The target is a protein from Gammaproteobacteria annotated as containing an antitoxin Xre/MbcA/ParS-like toxin-binding domain, and the sequence used here may be just one domain of it.

Target sequence: MNKETKKNFDKVFQAALALCGSEEAANHWLKHPVRGLGNKRPIDMLSTAEDTKAVLNLIGRLEHGVFS

The binder is a 93-residue minibinder that starts from this sequence: NEEDLEKLAEVAELFEKIIRKIRKTLRLVKKRKITKEEAREKQEEIKALLRELKSMVQEADVERATKDIMRGMYVKALEDMYELQQEARKRLQ

In silico complex, binder last:
Amino acid sequence: MNKETKKNFDKVFQAALALCGSEEAANHWLKHPVRGLGNKRPIDMLSTAEDTKAVLNLIGRLEHGVFS
Amino acid sequence: NEEDLEKLAEVAELFEKIIRKIRKTLRLVKKRKITKEEAREKQEEIKALLRELKSMVQEADVERATKDIMRGMYVKALEDMYELQQEARKRLQ
């Protein structure tokens, strides 16, 4: 894993941890297809800034936006 | 373990109720057989249920593996609700 992808993973993992409540739940979510991401696995979307931003934006909307 | 399964069943029942309400409302939104105001009212009902589910999952005194299953249900319900919200914005005035 190159340095940029590792940085993207660390950001997304922290966001997923906050959303899911535990490391095991976060890992499970990251490794399975997500409908809001076109049925792609979030862990497969960390190699570009654009895809990483899409994952982070979705996590934020799920955690905070659904109730606003 | 049997206590955990009973608590999981309660969480799952509420989760399934939420999913049914979301799916029913989403079908109406996609077919434009529901007004913007009616869809907003349904979304508020679903939000209240989601808050209940969140609280049940947070407060459940169960083993870690069972808690993670409950958390997964909650996140899945959030994903389905987000889809409903996006479709309502897209299809209704």

The site on the target includes the helical residues Leu19, Cys20, Glu24, Ala25, Trp29, Leu58, Arg61, Leu62, Val66 and Phe67, along with the loop residues Gly21, Ser22, Val34, Arg35 and Ser68. The binder faces it with its second and third helices. All structures and changes in binding described here come from computation, not experiment.

The first design puts phenylalanine in place of Leu50, in the binder's second helix, and is predicted to destabilize the complex greatly. Both side chains lie against the target's Phe67, but with the mutation the binder's Arg51 loses its own contact with that ring. The larger residue may crowd this patch.

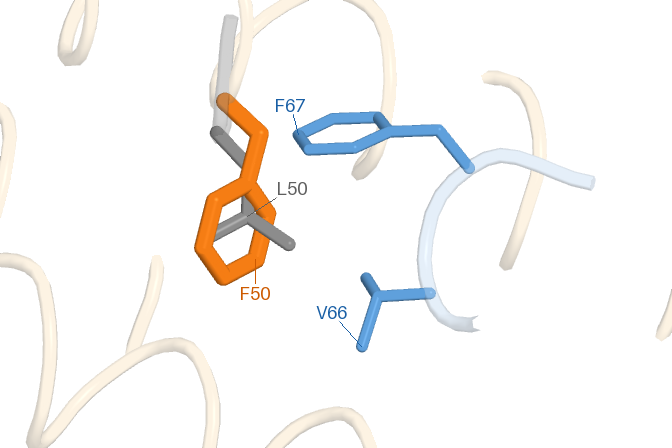
Phenylalanine in place of Leu50 near the target's Val66 and Phe67, with the old side chain gray, the new one orange and target residues blue. These views use one predicted model apiece and draw its polar contacts as dashes; only those that persist from model to model count as bonds in the text.

With glutamate in place of Lys47, also in the second helix, predicted affinity falls sharply. Lysine rests against the target's Phe67 and hydrogen bonds to the backbone of Ser68. Glutamate keeps only the Phe67 contact, probably because its carboxylate cannot donate a hydrogen bond.

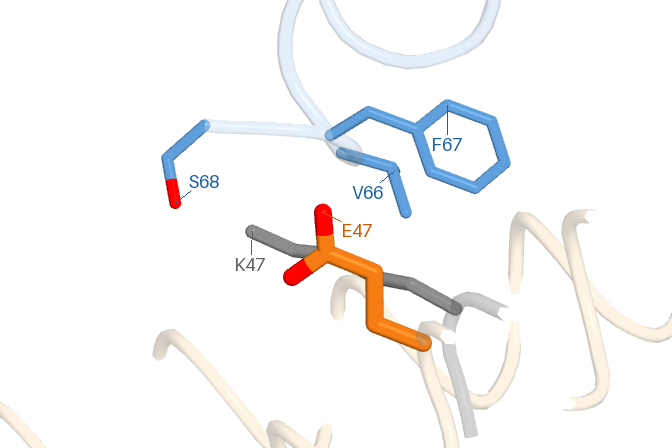
Glutamate in place of Lys47, with the target's Val66, Phe67 and Ser68.

Methionine in place of Gln43, in the same helix, is predicted to boost binding. Neither residue touches the target consistently, so the contacts do not explain the gain. The mutation is carried forward in the best design so far.

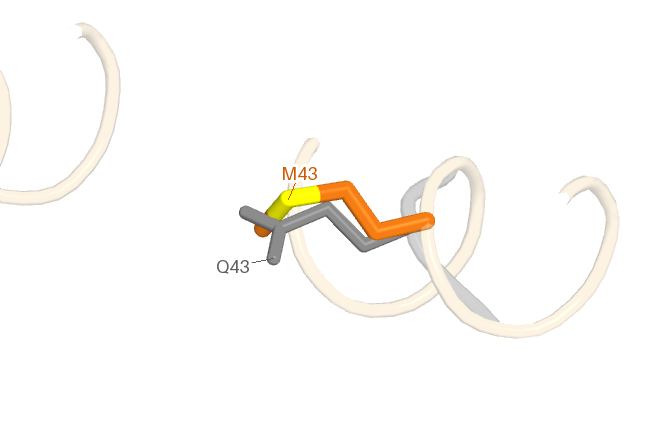
Methionine in place of Gln43, with no target residue close enough to draw.

In the third helix, alanine in place of Glu83 leaves predicted affinity about the same. A salt bridge with the target's Arg35 gives way to simple contact with that arginine, which suggests the charge pair is dispensable. Glu83 stays.

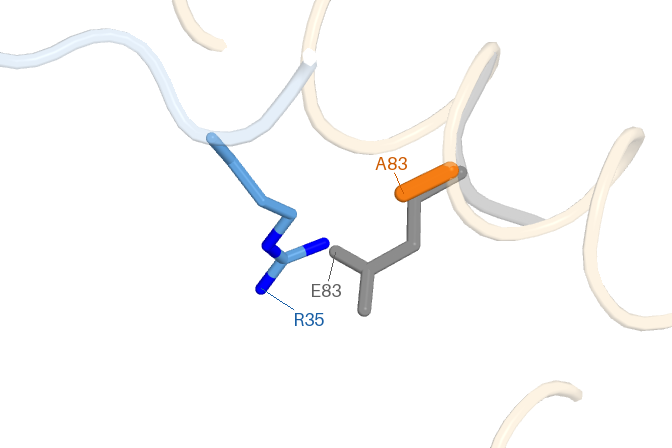
Alanine in place of Glu83, with the target's Arg35.

Isoleucine in place of Gln85, further along that helix, is computed to be unfavorable. Glutamine both leans on the target's Val66 and hydrogen bonds to its backbone. Isoleucine still touches the valine but has no polar group to make the bond.

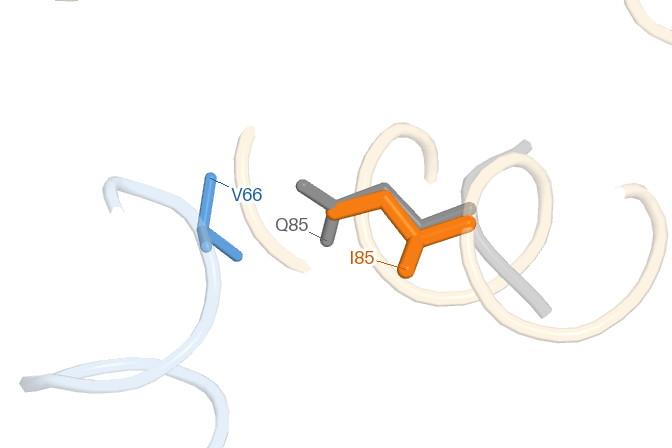
Isoleucine in place of Gln85, with the target's Val66.

For valine in place of Glu79, in the third helix, the predicted effect is strongly negative. Glutamate hydrogen bonds to the target's Trp29 and lies against Leu62. The valine design yields no reliable bound structure, so its contacts are unknown, though a short hydrocarbon side chain could not accept a bond from the tryptophan.

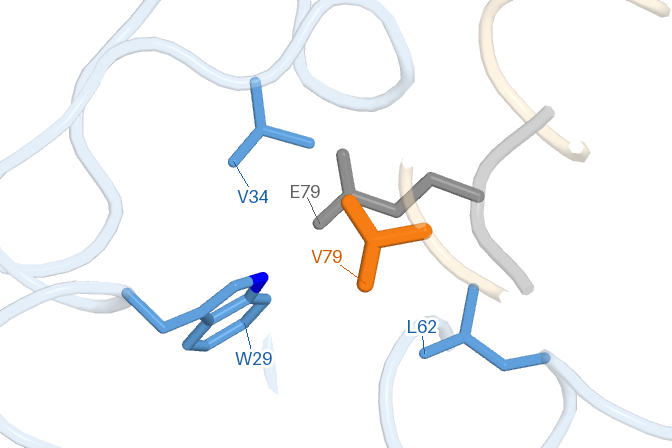
Valine in place of Glu79, with the target's Trp29, Val34 and Leu62.

Methionine in place of Gln85 is predicted to diminish binding. Like isoleucine, it keeps the contact with the target's Val66 and loses the backbone hydrogen bond. Since branched and flexible side chains fare alike, the missing amide is the likely cause.

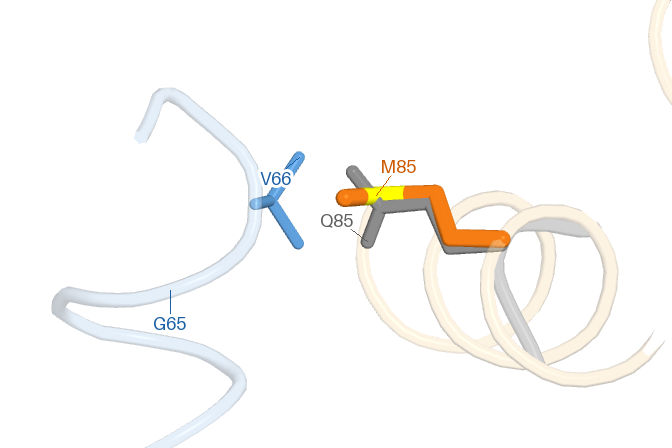
Methionine in place of Gln85, with the target's Gly65 and Val66.

Aspartate in place of Glu79 brings a steep fall in predicted affinity. It keeps the charge but loses the bond to the target's Trp29, and only grazes Val34, Arg35, Gly36 and Leu62. The binder's Val75 gains contact with Trp29, evidently without compensating. Together with the valine result, this suggests that the position needs glutamate's reach as well as a hydrogen bond acceptor.

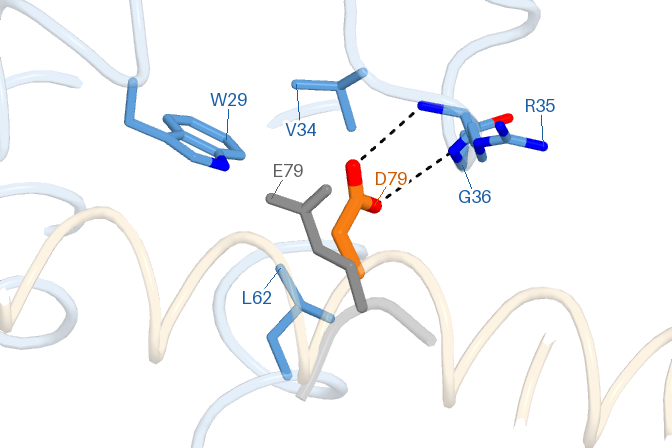
Aspartate in place of Glu79, with the target's Trp29, Val34, Arg35, Gly36 and Leu62.

Phenylalanine in place of Met81, in the third helix, is computed to be highly unfavorable. Both residues touch the target's Val66, so the contacts offer no clear explanation. A rigid ring may fit poorly where methionine can bend.

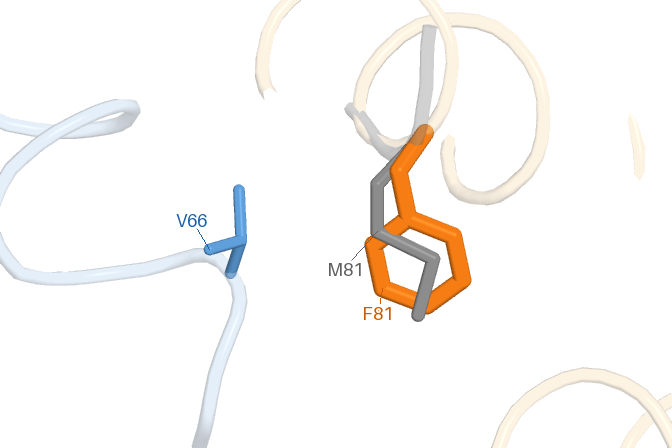
Phenylalanine in place of Met81, with the target's Val66.

Back in the second helix, tyrosine in place of Arg51 is predicted to destabilize the complex. Tyrosine lies against the target's Phe67 just as arginine does. The contacts leave the loss unexplained, but pairing one aromatic ring with another brings no apparent benefit here.

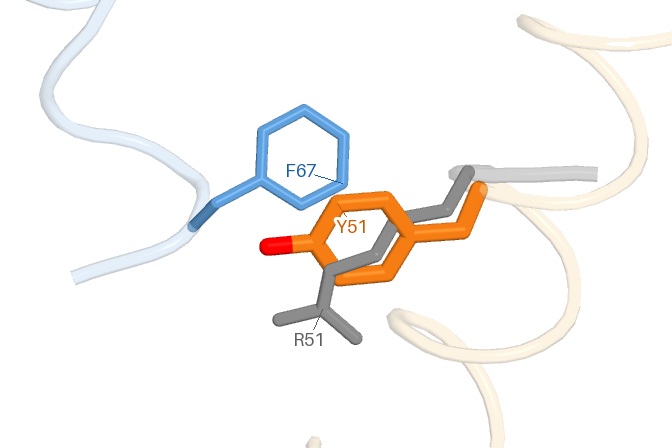
Tyrosine in place of Arg51, with the target's Phe67.

Tyrosine in place of Lys47 has a large negative predicted effect, and the binder can no longer be placed on the target with any certainty. The bulky ring may be unable to copy the way slender lysine lies along the target's Phe67 and reaches the Ser68 backbone.

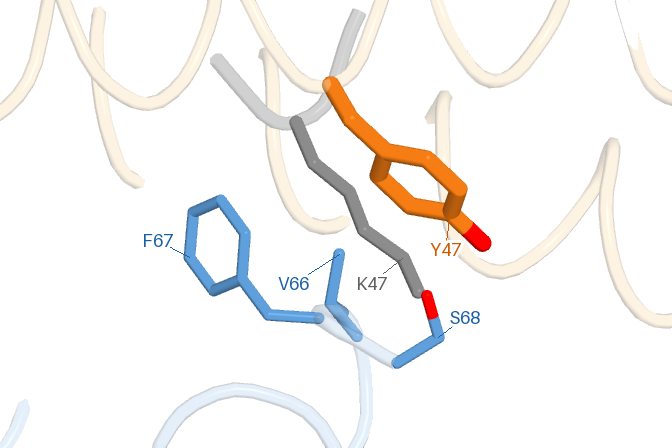
Tyrosine in place of Lys47, with the target's Val66, Phe67 and Ser68.

Predicted affinity falls with alanine in place of Asp80, in the third helix. In the best design so far, this aspartate forms a salt bridge with the target's Arg35, whereas alanine makes no lasting contact. Of the binder's acidic residues near that arginine, Asp80 appears to matter more than Glu83.

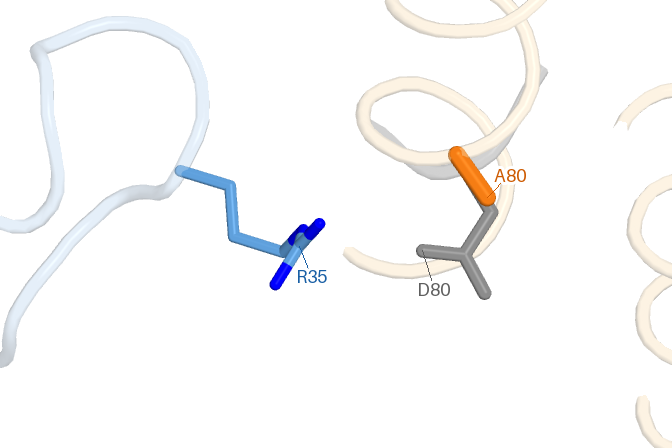
Alanine in place of Asp80, with the target's Arg35.

Asparagine in place of Asp68, earlier in the third helix, is predicted to stabilize the complex. Aspartate hydrogen bonds to the target's Ser22 and sits against Glu24, bringing like charges together. Asparagine keeps the Ser22 bond and drops the Glu24 contact, so relief of charge repulsion is a plausible explanation. It joins Met43 in the best design so far.

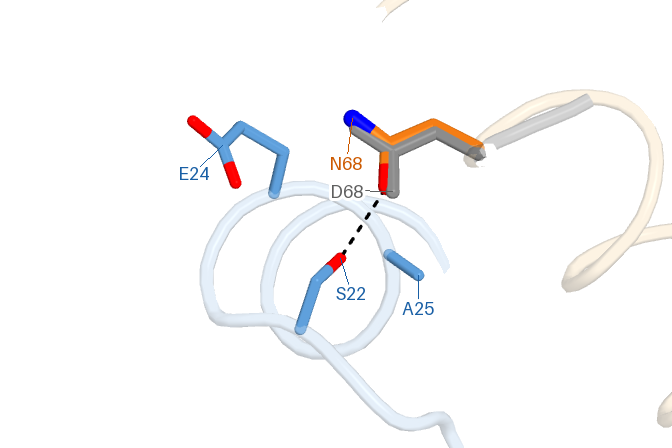
Asparagine in place of Asp68, with the target's Ser22, Glu24 and Ala25.

Glutamate in place of Arg51 makes little difference to predicted binding, and arginine is retained. Contact with the target's Phe67 survives the charge reversal. Given the tyrosine result, a flexible side chain seems to count for more here than its charge.

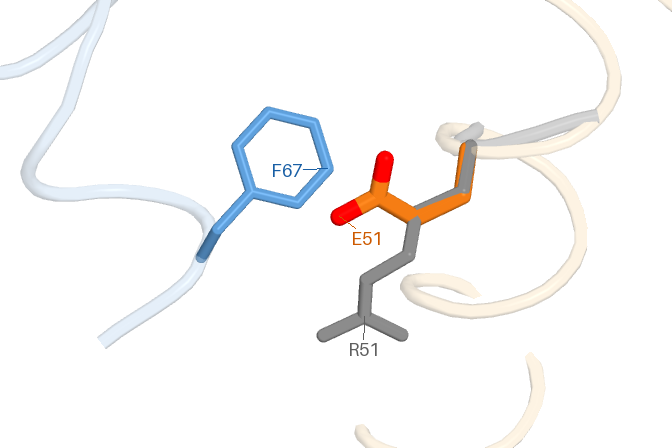
Glutamate in place of Arg51, with the target's Phe67.

Tryptophan in place of Val75, in the third helix, is predicted to diminish binding severely. Valine nestles against the target's Leu19 and Cys20, while the tryptophan design gives no dependable model of the complex. The space probably suits a small hydrophobic group and cannot hold an indole ring.

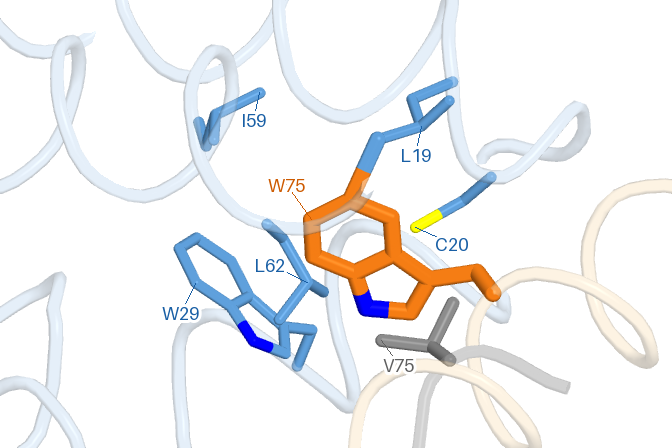
Tryptophan in place of Val75, with the target's Leu19, Cys20, Trp29, Ile59 and Leu62.

With alanine in place of Leu78, one turn further on, predicted affinity drops steeply. Leucine spans the target's Leu62, Val66 and Phe67, but alanine reaches only Leu62. The binder's Arg71 also loses its hydrogen bond to the target's Gly21 backbone and its contacts with Gly21 and Ser22. Leaving this hydrophobic patch underfilled seems to loosen other parts of the interface too.

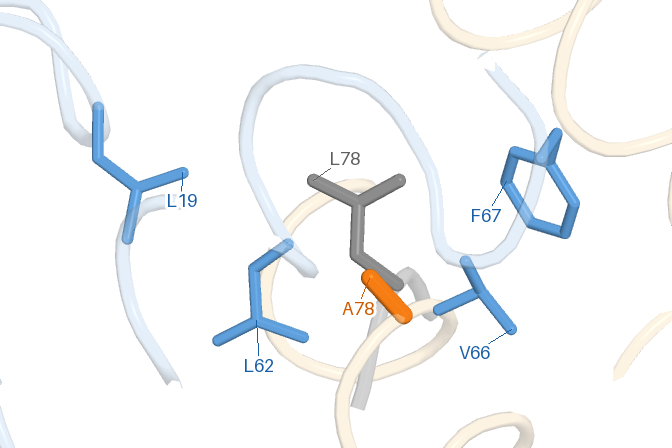
Alanine in place of Leu78, with the target's Leu19, Leu62, Val66 and Phe67.

Glutamate in place of Lys33, in a binder loop, is computed to be roughly neutral and is not carried forward. Neither residue makes a persistent contact with the target, which fits the indifference to charge.

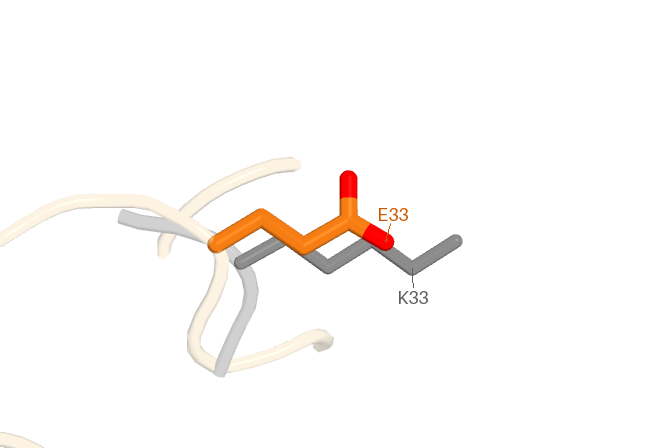
Glutamate in place of Lys33, with no target residue close enough to draw.

Glutamine in place of Lys47 leaves predicted affinity essentially unchanged, so lysine stays. Glutamine gives up the contacts with the target's Phe67 and Ser68 but hydrogen bonds to the backbone of Val66. Set beside glutamate and tyrosine, this suggests that the position needs a flexible hydrogen bond donor, with positive charge optional.

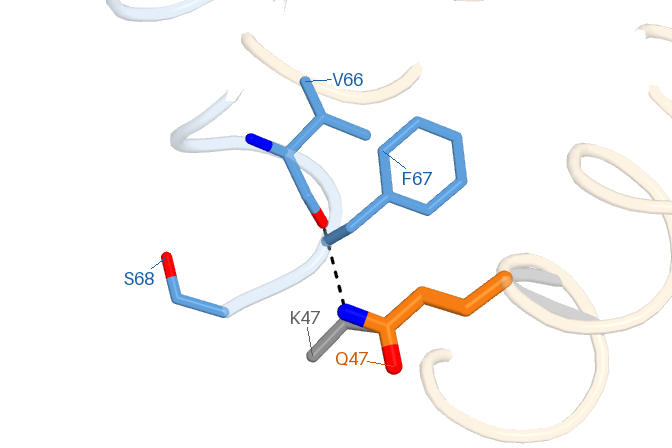
Glutamine in place of Lys47, with the target's Val66, Phe67 and Ser68.

The best design overall carries methionine in place of Gln43 and asparagine in place of Asp68. It is predicted to bind far better than the starting design, and its interface is modelled with confidence.

Final sequence: NEEDLEKLAEVAELFEKIIRKIRKTLRLVKKRKITKEEAREKMEEIKALLRELKSMVQEADVERATKNIMRGMYVKALEDMYELQQEARKRLQ

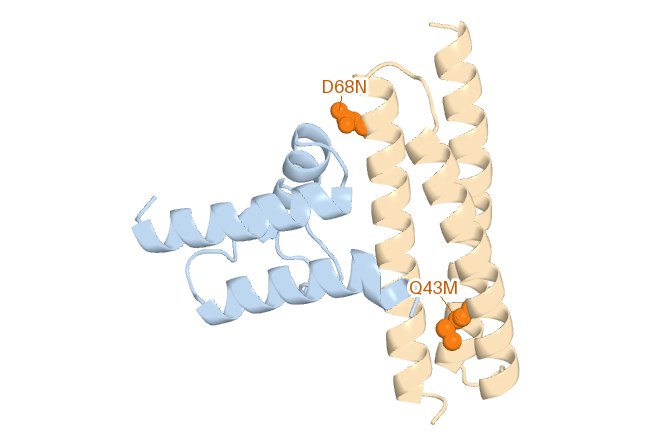
The final complex, with the target pale blue, the binder pale orange and the side chains that differ from the start as orange spheres.

Against this target, the predictions favor closely fitting hydrophobic side chains: Val75 against the target's Leu19 and Cys20, Leu78 across Leu62, Val66 and Phe67, Met81 against Val66, and Leu50 against Phe67. The final model also has the binder's Tyr82 against the target's Leu58, Arg61 and Leu62, Arg71 at Gly21, Ser22 and Ala25, and Arg64 paired with Glu24, although no mutation tests these positions.

Among the binder's polar positions, the predictions favor glutamate at 79 to reach the target's Trp29, a flexible donor at 47 and glutamine at 85 to bond to the target's backbone, and a neutral amide at 68 beside Ser22 and Glu24. They also favor keeping Asp80, though its salt bridge with Arg35 is not among the final model's contacts, and methionine at 43, for reasons that remain unclear. Charge appears to matter little at binder positions 33, 51 and 83. The changes they disfavor are aromatic rings at 47, 50, 51, 75 and 81, shorter side chains at 78 and 79, an acid at 47 or 68, and hydrophobic replacements at 85.